# A nanobody against a methyltransferase DNA-binding domain

An arginine on the face of a helix sits at the centre of this binding site, offering a charged tip for hydrogen bonds and a long stem for packing. The target is the methylated-DNA-[protein]-cysteine S-methyltransferase DNA binding domain-containing protein from Bacteria candidate phyla, and the binder is a 114-residue nanobody. All structures and binding effects described here, however plausible, are computed predictions and have not been measured.

Target sequence: MPVDSFSERVIRVIGKIPKGKAATYGQIAAMVYSPRAARMVGQVLRHLPRRMTAPWHRVINSKGMISIENLNVPKPEQARRLQEEGIAVSFRDGNYWVDLKKYLWNPK

Starting nanobody: QVQLQESGGGLVQAGGSLRLSCAASGSITSKDIVGWYRQAPGKQREFVAISFPGGTSYAGSVKGRFTISRDNAKNTVYLQMNSLEPEDTAVYYCNVLKGFRSYWGQGTQVTVSA

A model of the two together, with the target as the first chain:
Amino acid sequence: MPVDSFSERVIRVIGKIPKGKAATYGQIAAMVYSPRAARMVGQVLRHLPRRMTAPWHRVINSKGMISIENLNVPKPEQARRLQEEGIAVSFRDGNYWVDLKKYLWNPK
Amino acid sequence: QVQLQESGGGLVQAGGSLRLSCAASGSITSKDIVGWYRQAPGKQREFVAISFPGGTSYAGSVKGRFTISRDNAKNTVYLQMNSLEPEDTAVYYCNVLKGFRSYWGQGTQVTVSA
């Protein structure tokens, strides 16, 4: 089997996040390579093509905040997609927040 | 259950303007998230404009040309489209998200001729 790139592995792991759950950048990084690679995961997600179908909107930071600006999906649209999937999103202090205690994906 | 009906679409020359309306059968409150989306032939539906607590946001391709607004007393959402380009040709859909419940209209066709 050919060796998957880091980006390909990130996309594959993100594809496993169930509807109604969220994951953190560090969690995805640890599943792909190392928890120290969270910044690299963020870079992959920021540059995803507009037509990408992977549910990258389910990935947020470790504080439960929507933190990455995708050029064609602003933070309010990411918040709407999460909320449409049953994840409560609150708006405070100019940012969108998810309660990770309630919605964090727990694979295995 | 809320039903949404878009209107105001049609054929317009490039550079022209249209105003879309989305009438809701139920209440629209300040807590509701409202938005406009569009789908051109052969393409995926894409985000156009959203109104949320704290303000509005737009897709980069329409910023400065389109304005979302709402009149909650009339349970209606609007999209003012100025400086229309042929690339704006699409079926336009209204969305209202009440809590976790998403409601969509059937769409209105906008066609912008060169």

Numbering runs sequentially along each chain, not by an antibody scheme. The central arginine is the target's Arg80, on a helix that also presents Pro76, Glu77, Ala79, Gln83 and Glu84. The target's Phe91 and Tyr96 lie on nearby strands. In the starting complex, the binder's Tyr37 hydrogen-bonds to Glu77 and Arg80, while its Ile33, Ile50 and Leu97 pack against Arg80.

Every mutation is in the binder. Each mutant is built from, and compared with, the best design so far, called the parent.

## The helix face and its flanks

The first mutant combines S57D and G99K. Ser57, in CDR2, rests against the target's Pro74, and the backbone of Gly99, in CDR3, hydrogen-bonds to the target's Gln83. The model predicts severely impaired binding, with no reliable docking arrangement. Either new charge, or the loss of glycine's flexibility, could be responsible. The starting design remains the parent.

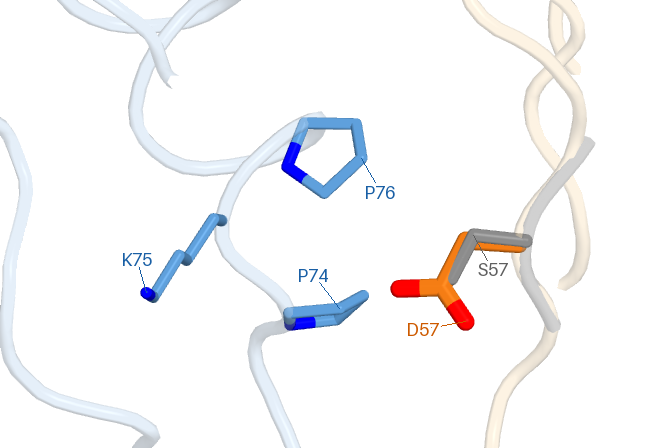
S57D near the target's Pro74, Lys75 and Pro76, with the old side chain in gray, the new one in orange and target residues in blue. Each close-up shows one of several predicted models, with close polar atoms joined by dashes; some don't hold up in repeat predictions, and the text doesn't count them.

L97F enlarges a CDR3 leucine that lies across the target's Arg80, Gln83 and Glu84. Predicted engagement falls far below the parent's, and the mutation is dropped. The complex cannot be modelled with confidence; a broad, rigid ring may not fit where leucine meets the helix.

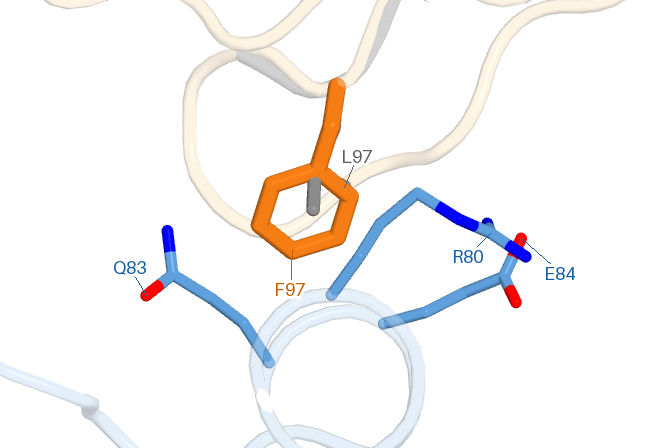
L97F beside the target's Arg80, Gln83 and Glu84.

G99L and F100Y alter neighbouring CDR3 residues. Gly99 supplies the backbone bond to Gln83, and Phe100 lies against the target's Gln83, Gly86 and Ala88. Judged against the parent, the computed effect is a large reduction in binding, so neither is kept. No dependable pose emerges. Glycine has again been replaced, but the added tyrosine hydroxyl cannot be ruled out as a cause.

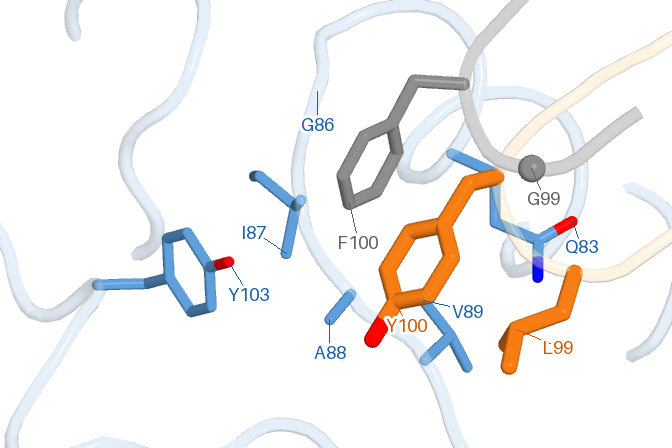
G99L and F100Y near the target's Gln83, Gly86, Ala88 and Val89.

G54W puts the largest side chain in place of a CDR2 glycine that only grazes the target's Phe91. Once it is introduced, the predicted interaction weakens sharply, and the parent stands. The binder's placement becomes uncertain, so a nearby aromatic partner does not by itself make tryptophan useful.

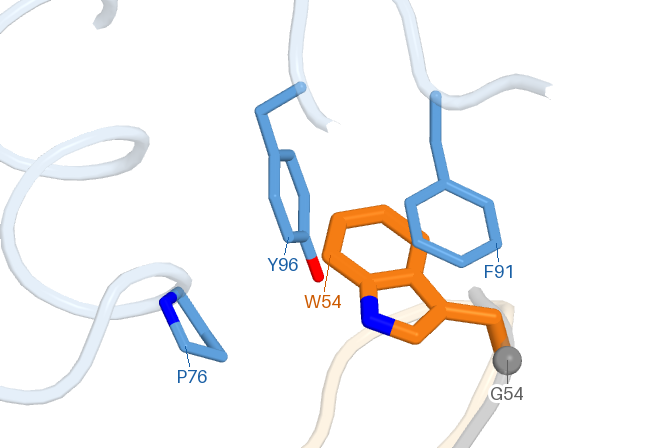
G54W near the target's Pro76, Phe91 and Tyr96.

## CDR3 at the end of the helix

S102R replaces a serine that touches and hydrogen-bonds to the target's Glu84. The predicted consequence for complex formation is a heavy loss, and serine stays. No convincing complex is found. Arginine might seem a natural partner for glutamate, but it is probably too long for a contact that serine already reaches, and it could bring positive charge close to Arg80.

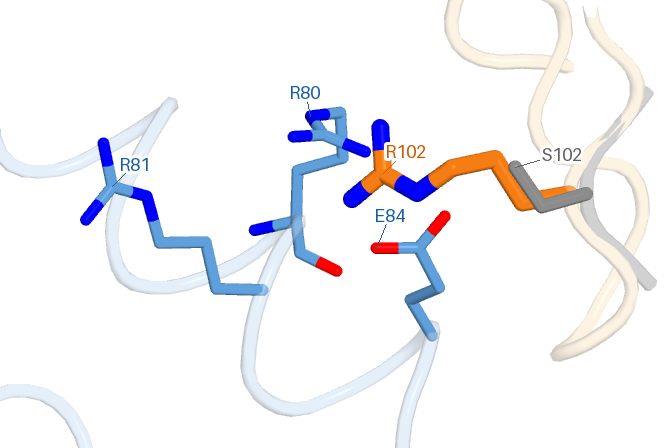
S102R beside the target's Arg80, Arg81 and Glu84.

F100S removes the ring that lies against the target's Gln83, Gly86 and Ala88. The computed verdict is plainly beneficial, and this mutant becomes the parent. Ser100 only brushes Gln83, Glu84 and Gly86, and the backbone bond from Gly99 to Gln83 disappears. These sparser contacts do not explain the gain.

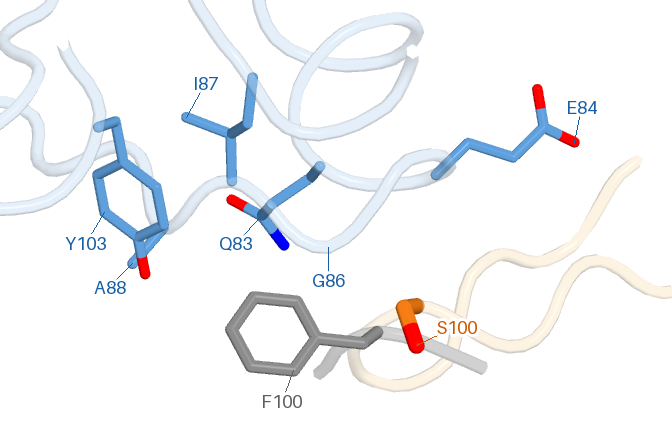
F100S near the target's Gln83, Glu84, Gly86 and Ala88.

The next mutant pairs I50V with S100E. Ile50, in CDR2, packs against the target's Pro76 and Arg80, while Ser100 sits lightly at the helix end. The model predicts greatly impaired binding, and the pair is discarded. There is no trustworthy pose to inspect. Valine may leave a gap, or the new glutamate may repel the target's Glu84.

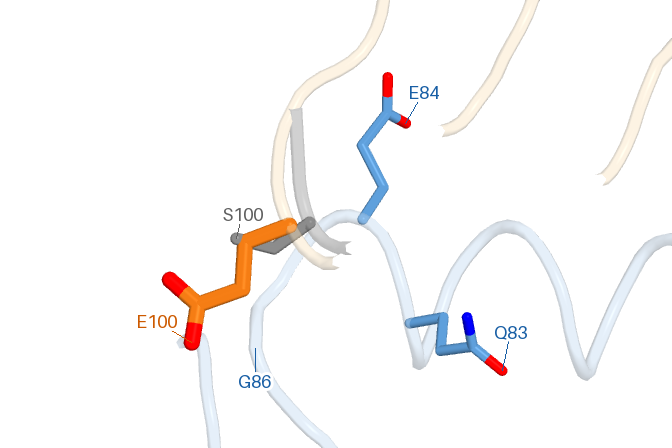
S100E near the target's Gln83, Glu84 and Gly86.

## CDR2 and the aromatic strands

F52I is combined with G54W. In this parent, Phe52 contacts the target's Pro76, Ala79 and Tyr96, and Gly54 just reaches Phe91. Predicted engagement is much reduced, so the parent is retained. Trp54 does settle against Phe91 and Tyr96, while Ile52 keeps Pro76 and Tyr96 but loses Ala79. Added aromatic contact need not improve the whole interface, and the two mutations cannot be judged separately here.

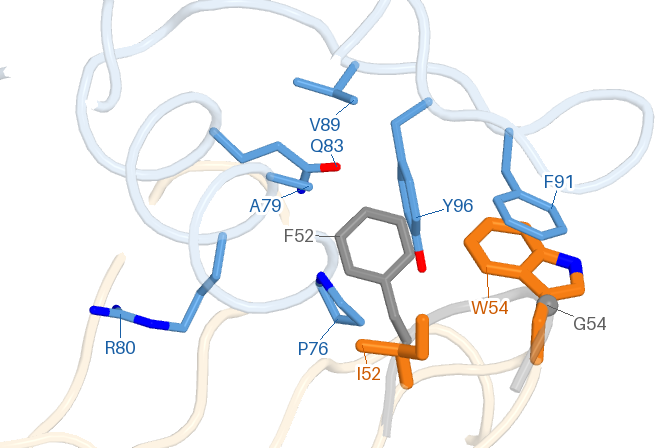
F52I and G54W among the target's Pro76, Ala79, Phe91 and Tyr96.

## The residues around Arg80

L97F and S102P together change the leucine spanning the target's Arg80, Gln83 and Glu84 and the serine bonded to Glu84. Relative to the parent, the predicted effect is a steep reduction, and both are set aside. The docking is unresolved. L97F was already unfavourable alone, and proline both removes the hydroxyl and constrains the backbone.

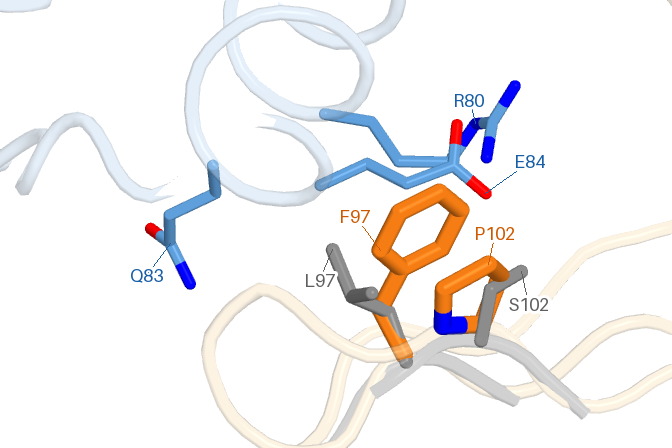
L97F and S102P beside the target's Arg80, Gln83 and Glu84.

I33F and L97M change two residues that pack on the target's Arg80, one from CDR1 and one from CDR3. With both introduced, the modelled interaction becomes far weaker, and neither is carried forward. No clear binding mode appears. Both replacements are hydrophobic, which suggests that shape matters here as well as greasiness.

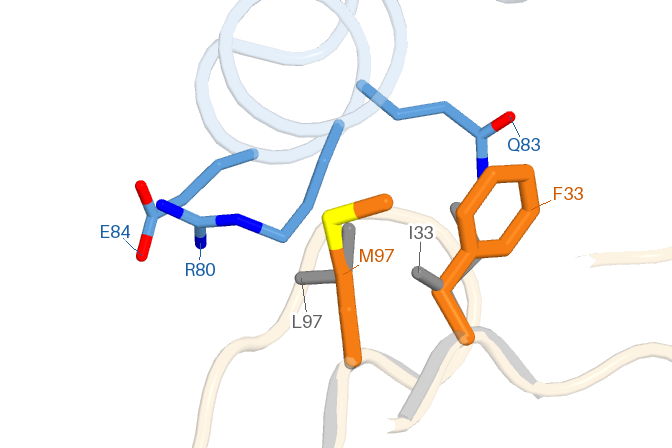
I33F and L97M around the target's Arg80, Gln83 and Glu84.

## Both sides of the helix

G54W is now made alone in the Ser100 parent, where Gly54 still has only marginal contact with the target's Phe91. The predicted consequence is a large loss in complex formation, leaving the parent unchanged. The pose is again uncertain. Trimming position 100 apparently does nothing to accommodate this tryptophan.

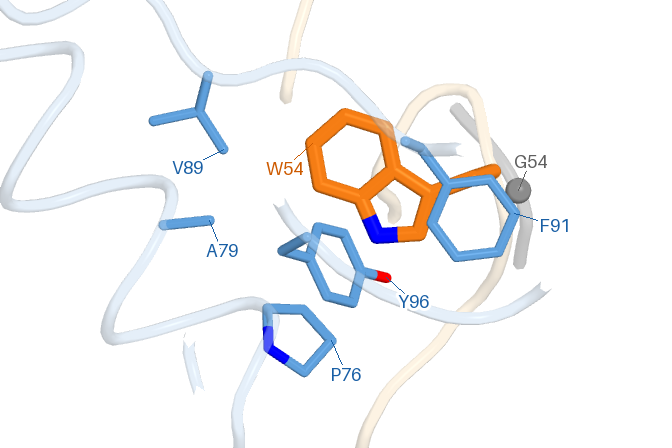
G54W near the target's Pro76, Ala79, Phe91 and Tyr96.

G99A adds one methyl group to a residue that now scarcely reaches the target's Gln83. The computed verdict is strongly detrimental, and glycine is kept. The model finds no secure placement. Since so small a change matters where there is so little contact, CDR3 may need a backbone conformation that glycine adopts most easily. That would also fit the lysine and leucine mutants.

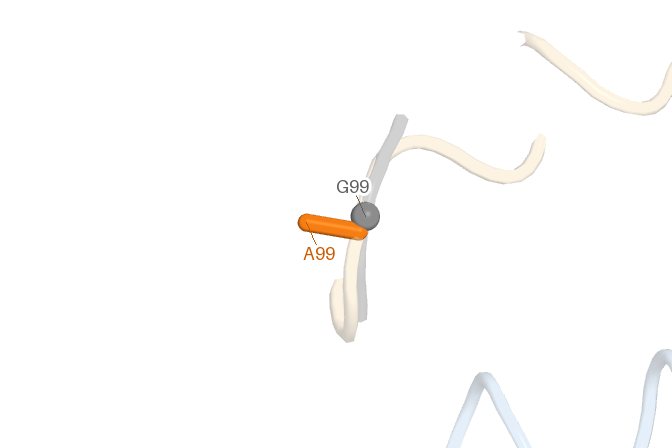
G99A, with no target residue close enough to be drawn.

I33W and G54W install two tryptophans, replacing the isoleucine on the target's Arg80 and the glycine at the edge of Phe91. The model predicts greatly improved binding, and this mutant becomes the parent. Trp33 covers Ala79, Arg80 and Gln83, while Trp54 packs against Phe91 and Tyr96. The binder's Ile50 loses contact with Pro76, and its Phe52 with Ala79.

An indole ring is well suited to lying along an arginine side chain, and Trp33 may steady the binder so that Trp54 can use the aromatic patch. G54W was unfavourable alone, but I33W is untested alone, so the gain belongs to the pair.

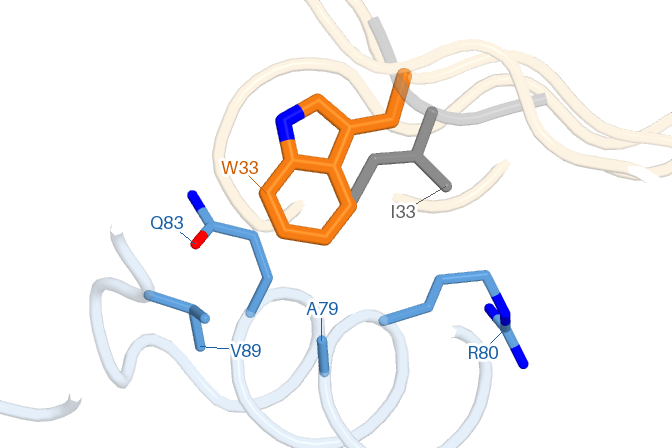
I33W against the target's Ala79, Arg80 and Gln83, with Val89 nearby.

## Contacts along the helix

S57R and L97Q are made in the parent with both tryptophans. Here Ser57 touches the target's Pro76, and Leu97 lies on Gln83 and Glu84. Predicted engagement drops drastically, and the pair is rejected. No reliable complex forms in the model. Arginine may crowd the proline, or polar glutamine may be a poor substitute for leucine's packing.

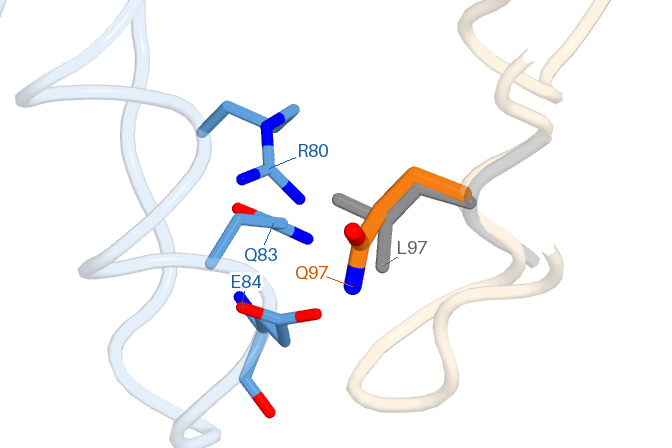
L97Q beside the target's Arg80, Gln83 and Glu84.

W33M exchanges the ring covering the target's Ala79, Arg80 and Gln83 for a flexible chain. Judged against the parent, the expected effect on binding is a large reduction, so Trp33 stays. The binder no longer docks convincingly. This single mutation shows that the parent depends on Trp33, probably for a broad, flat surface that methionine cannot supply.

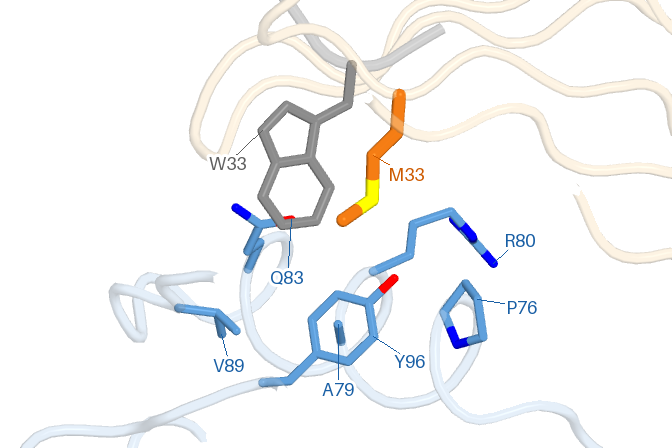
W33M near the target's Ala79, Arg80 and Gln83.

S57N and L97I are modest changes to the serine on the target's Pro76 and the leucine on Gln83 and Glu84. Once they are introduced, the predicted interaction weakens greatly, and the parent is kept. The pose is indeterminate. Isoleucine branches closer to the backbone than leucine, and asparagine is larger than serine; either could spoil a close fit.

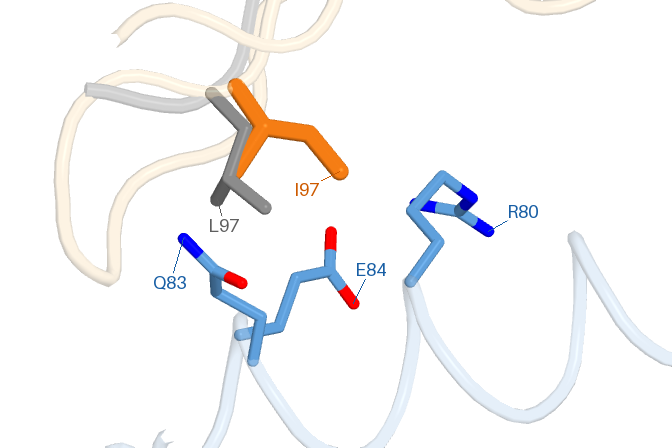
L97I beside the target's Arg80, Gln83 and Glu84.

S100F restores the original phenylalanine in place of a serine that now rests on the target's Glu84. The predicted consequence for complex formation is essentially no difference, and the Ser100 parent is retained. Phe100 regains Gln83, Gly86 and Ala88, and the Gly99 backbone bond to Gln83 returns. Serine's earlier advantage therefore seems to depend on the rest of the binder, and these extra contacts bring no evident benefit.

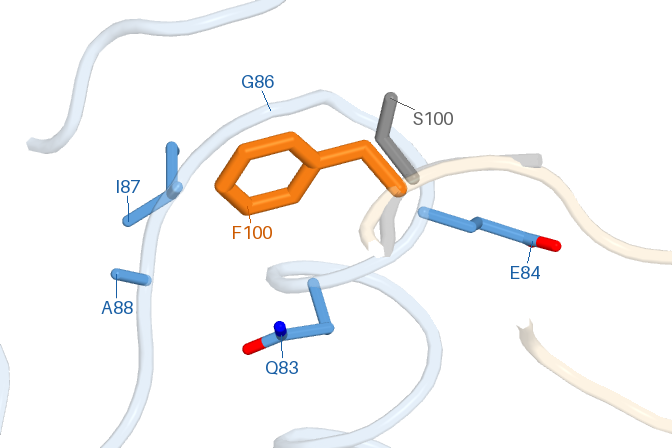
S100F near the target's Gln83, Glu84, Gly86 and Ala88.

## What the target wants from a binder

The best design carries I33W, G54W and F100S. Its interface is modelled with confidence, and its predicted binding is far better than that of the starting nanobody.

Final sequence: QVQLQESGGGLVQAGGSLRLSCAASGSITSKDWVGWYRQAPGKQREFVAISFPWGTSYAGSVKGRFTISRDNAKNTVYLQMNSLEPEDTAVYYCNVLKGSRSYWGQGTQVTVSA

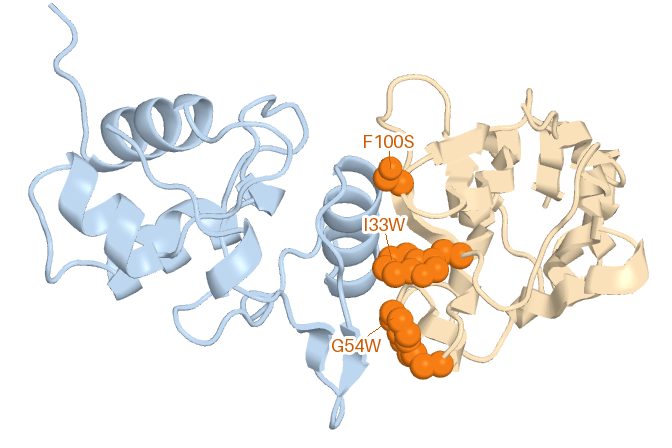
The whole final complex, with the target in pale blue, the binder in pale orange and the side chains that differ from the start as orange spheres.

The predictions favour a binder that covers the Arg80 helix and reaches the aromatic strands beside it. Tryptophan at binder position 33 spans the target's Ala79, Arg80 and Gln83. Tryptophan at 54 meets Phe91 and Tyr96, but is favoured only in the company of Trp33. The binder's Phe52 adds packing on Pro76 and Tyr96, and its Ile50 on Arg80.

The framework also takes part, although it was never mutated. Tyr37 hydrogen-bonds to the target's Glu77 and Arg80, Phe47 covers Pro74, Pro76 and Glu77, Trp104 packs on Arg80, and Gln44 touches the target's Arg50 and Arg51.

In CDR3, the predictions favour leucine at 97 against Gln83 and Glu84, glycine at 99, and a small hydrogen-bonding serine at 102 for Glu84. Position 100 accepts serine or phenylalanine once both tryptophans are present. Serine at 57 is the safest choice, though it was only changed alongside other residues.

The changes to avoid are an aromatic ring at 97, any side chain at 99, methionine in place of Trp33, and Trp54 on its own. Every mutant that added a charge was also predicted to bind far worse, although only S102R tests this in isolation.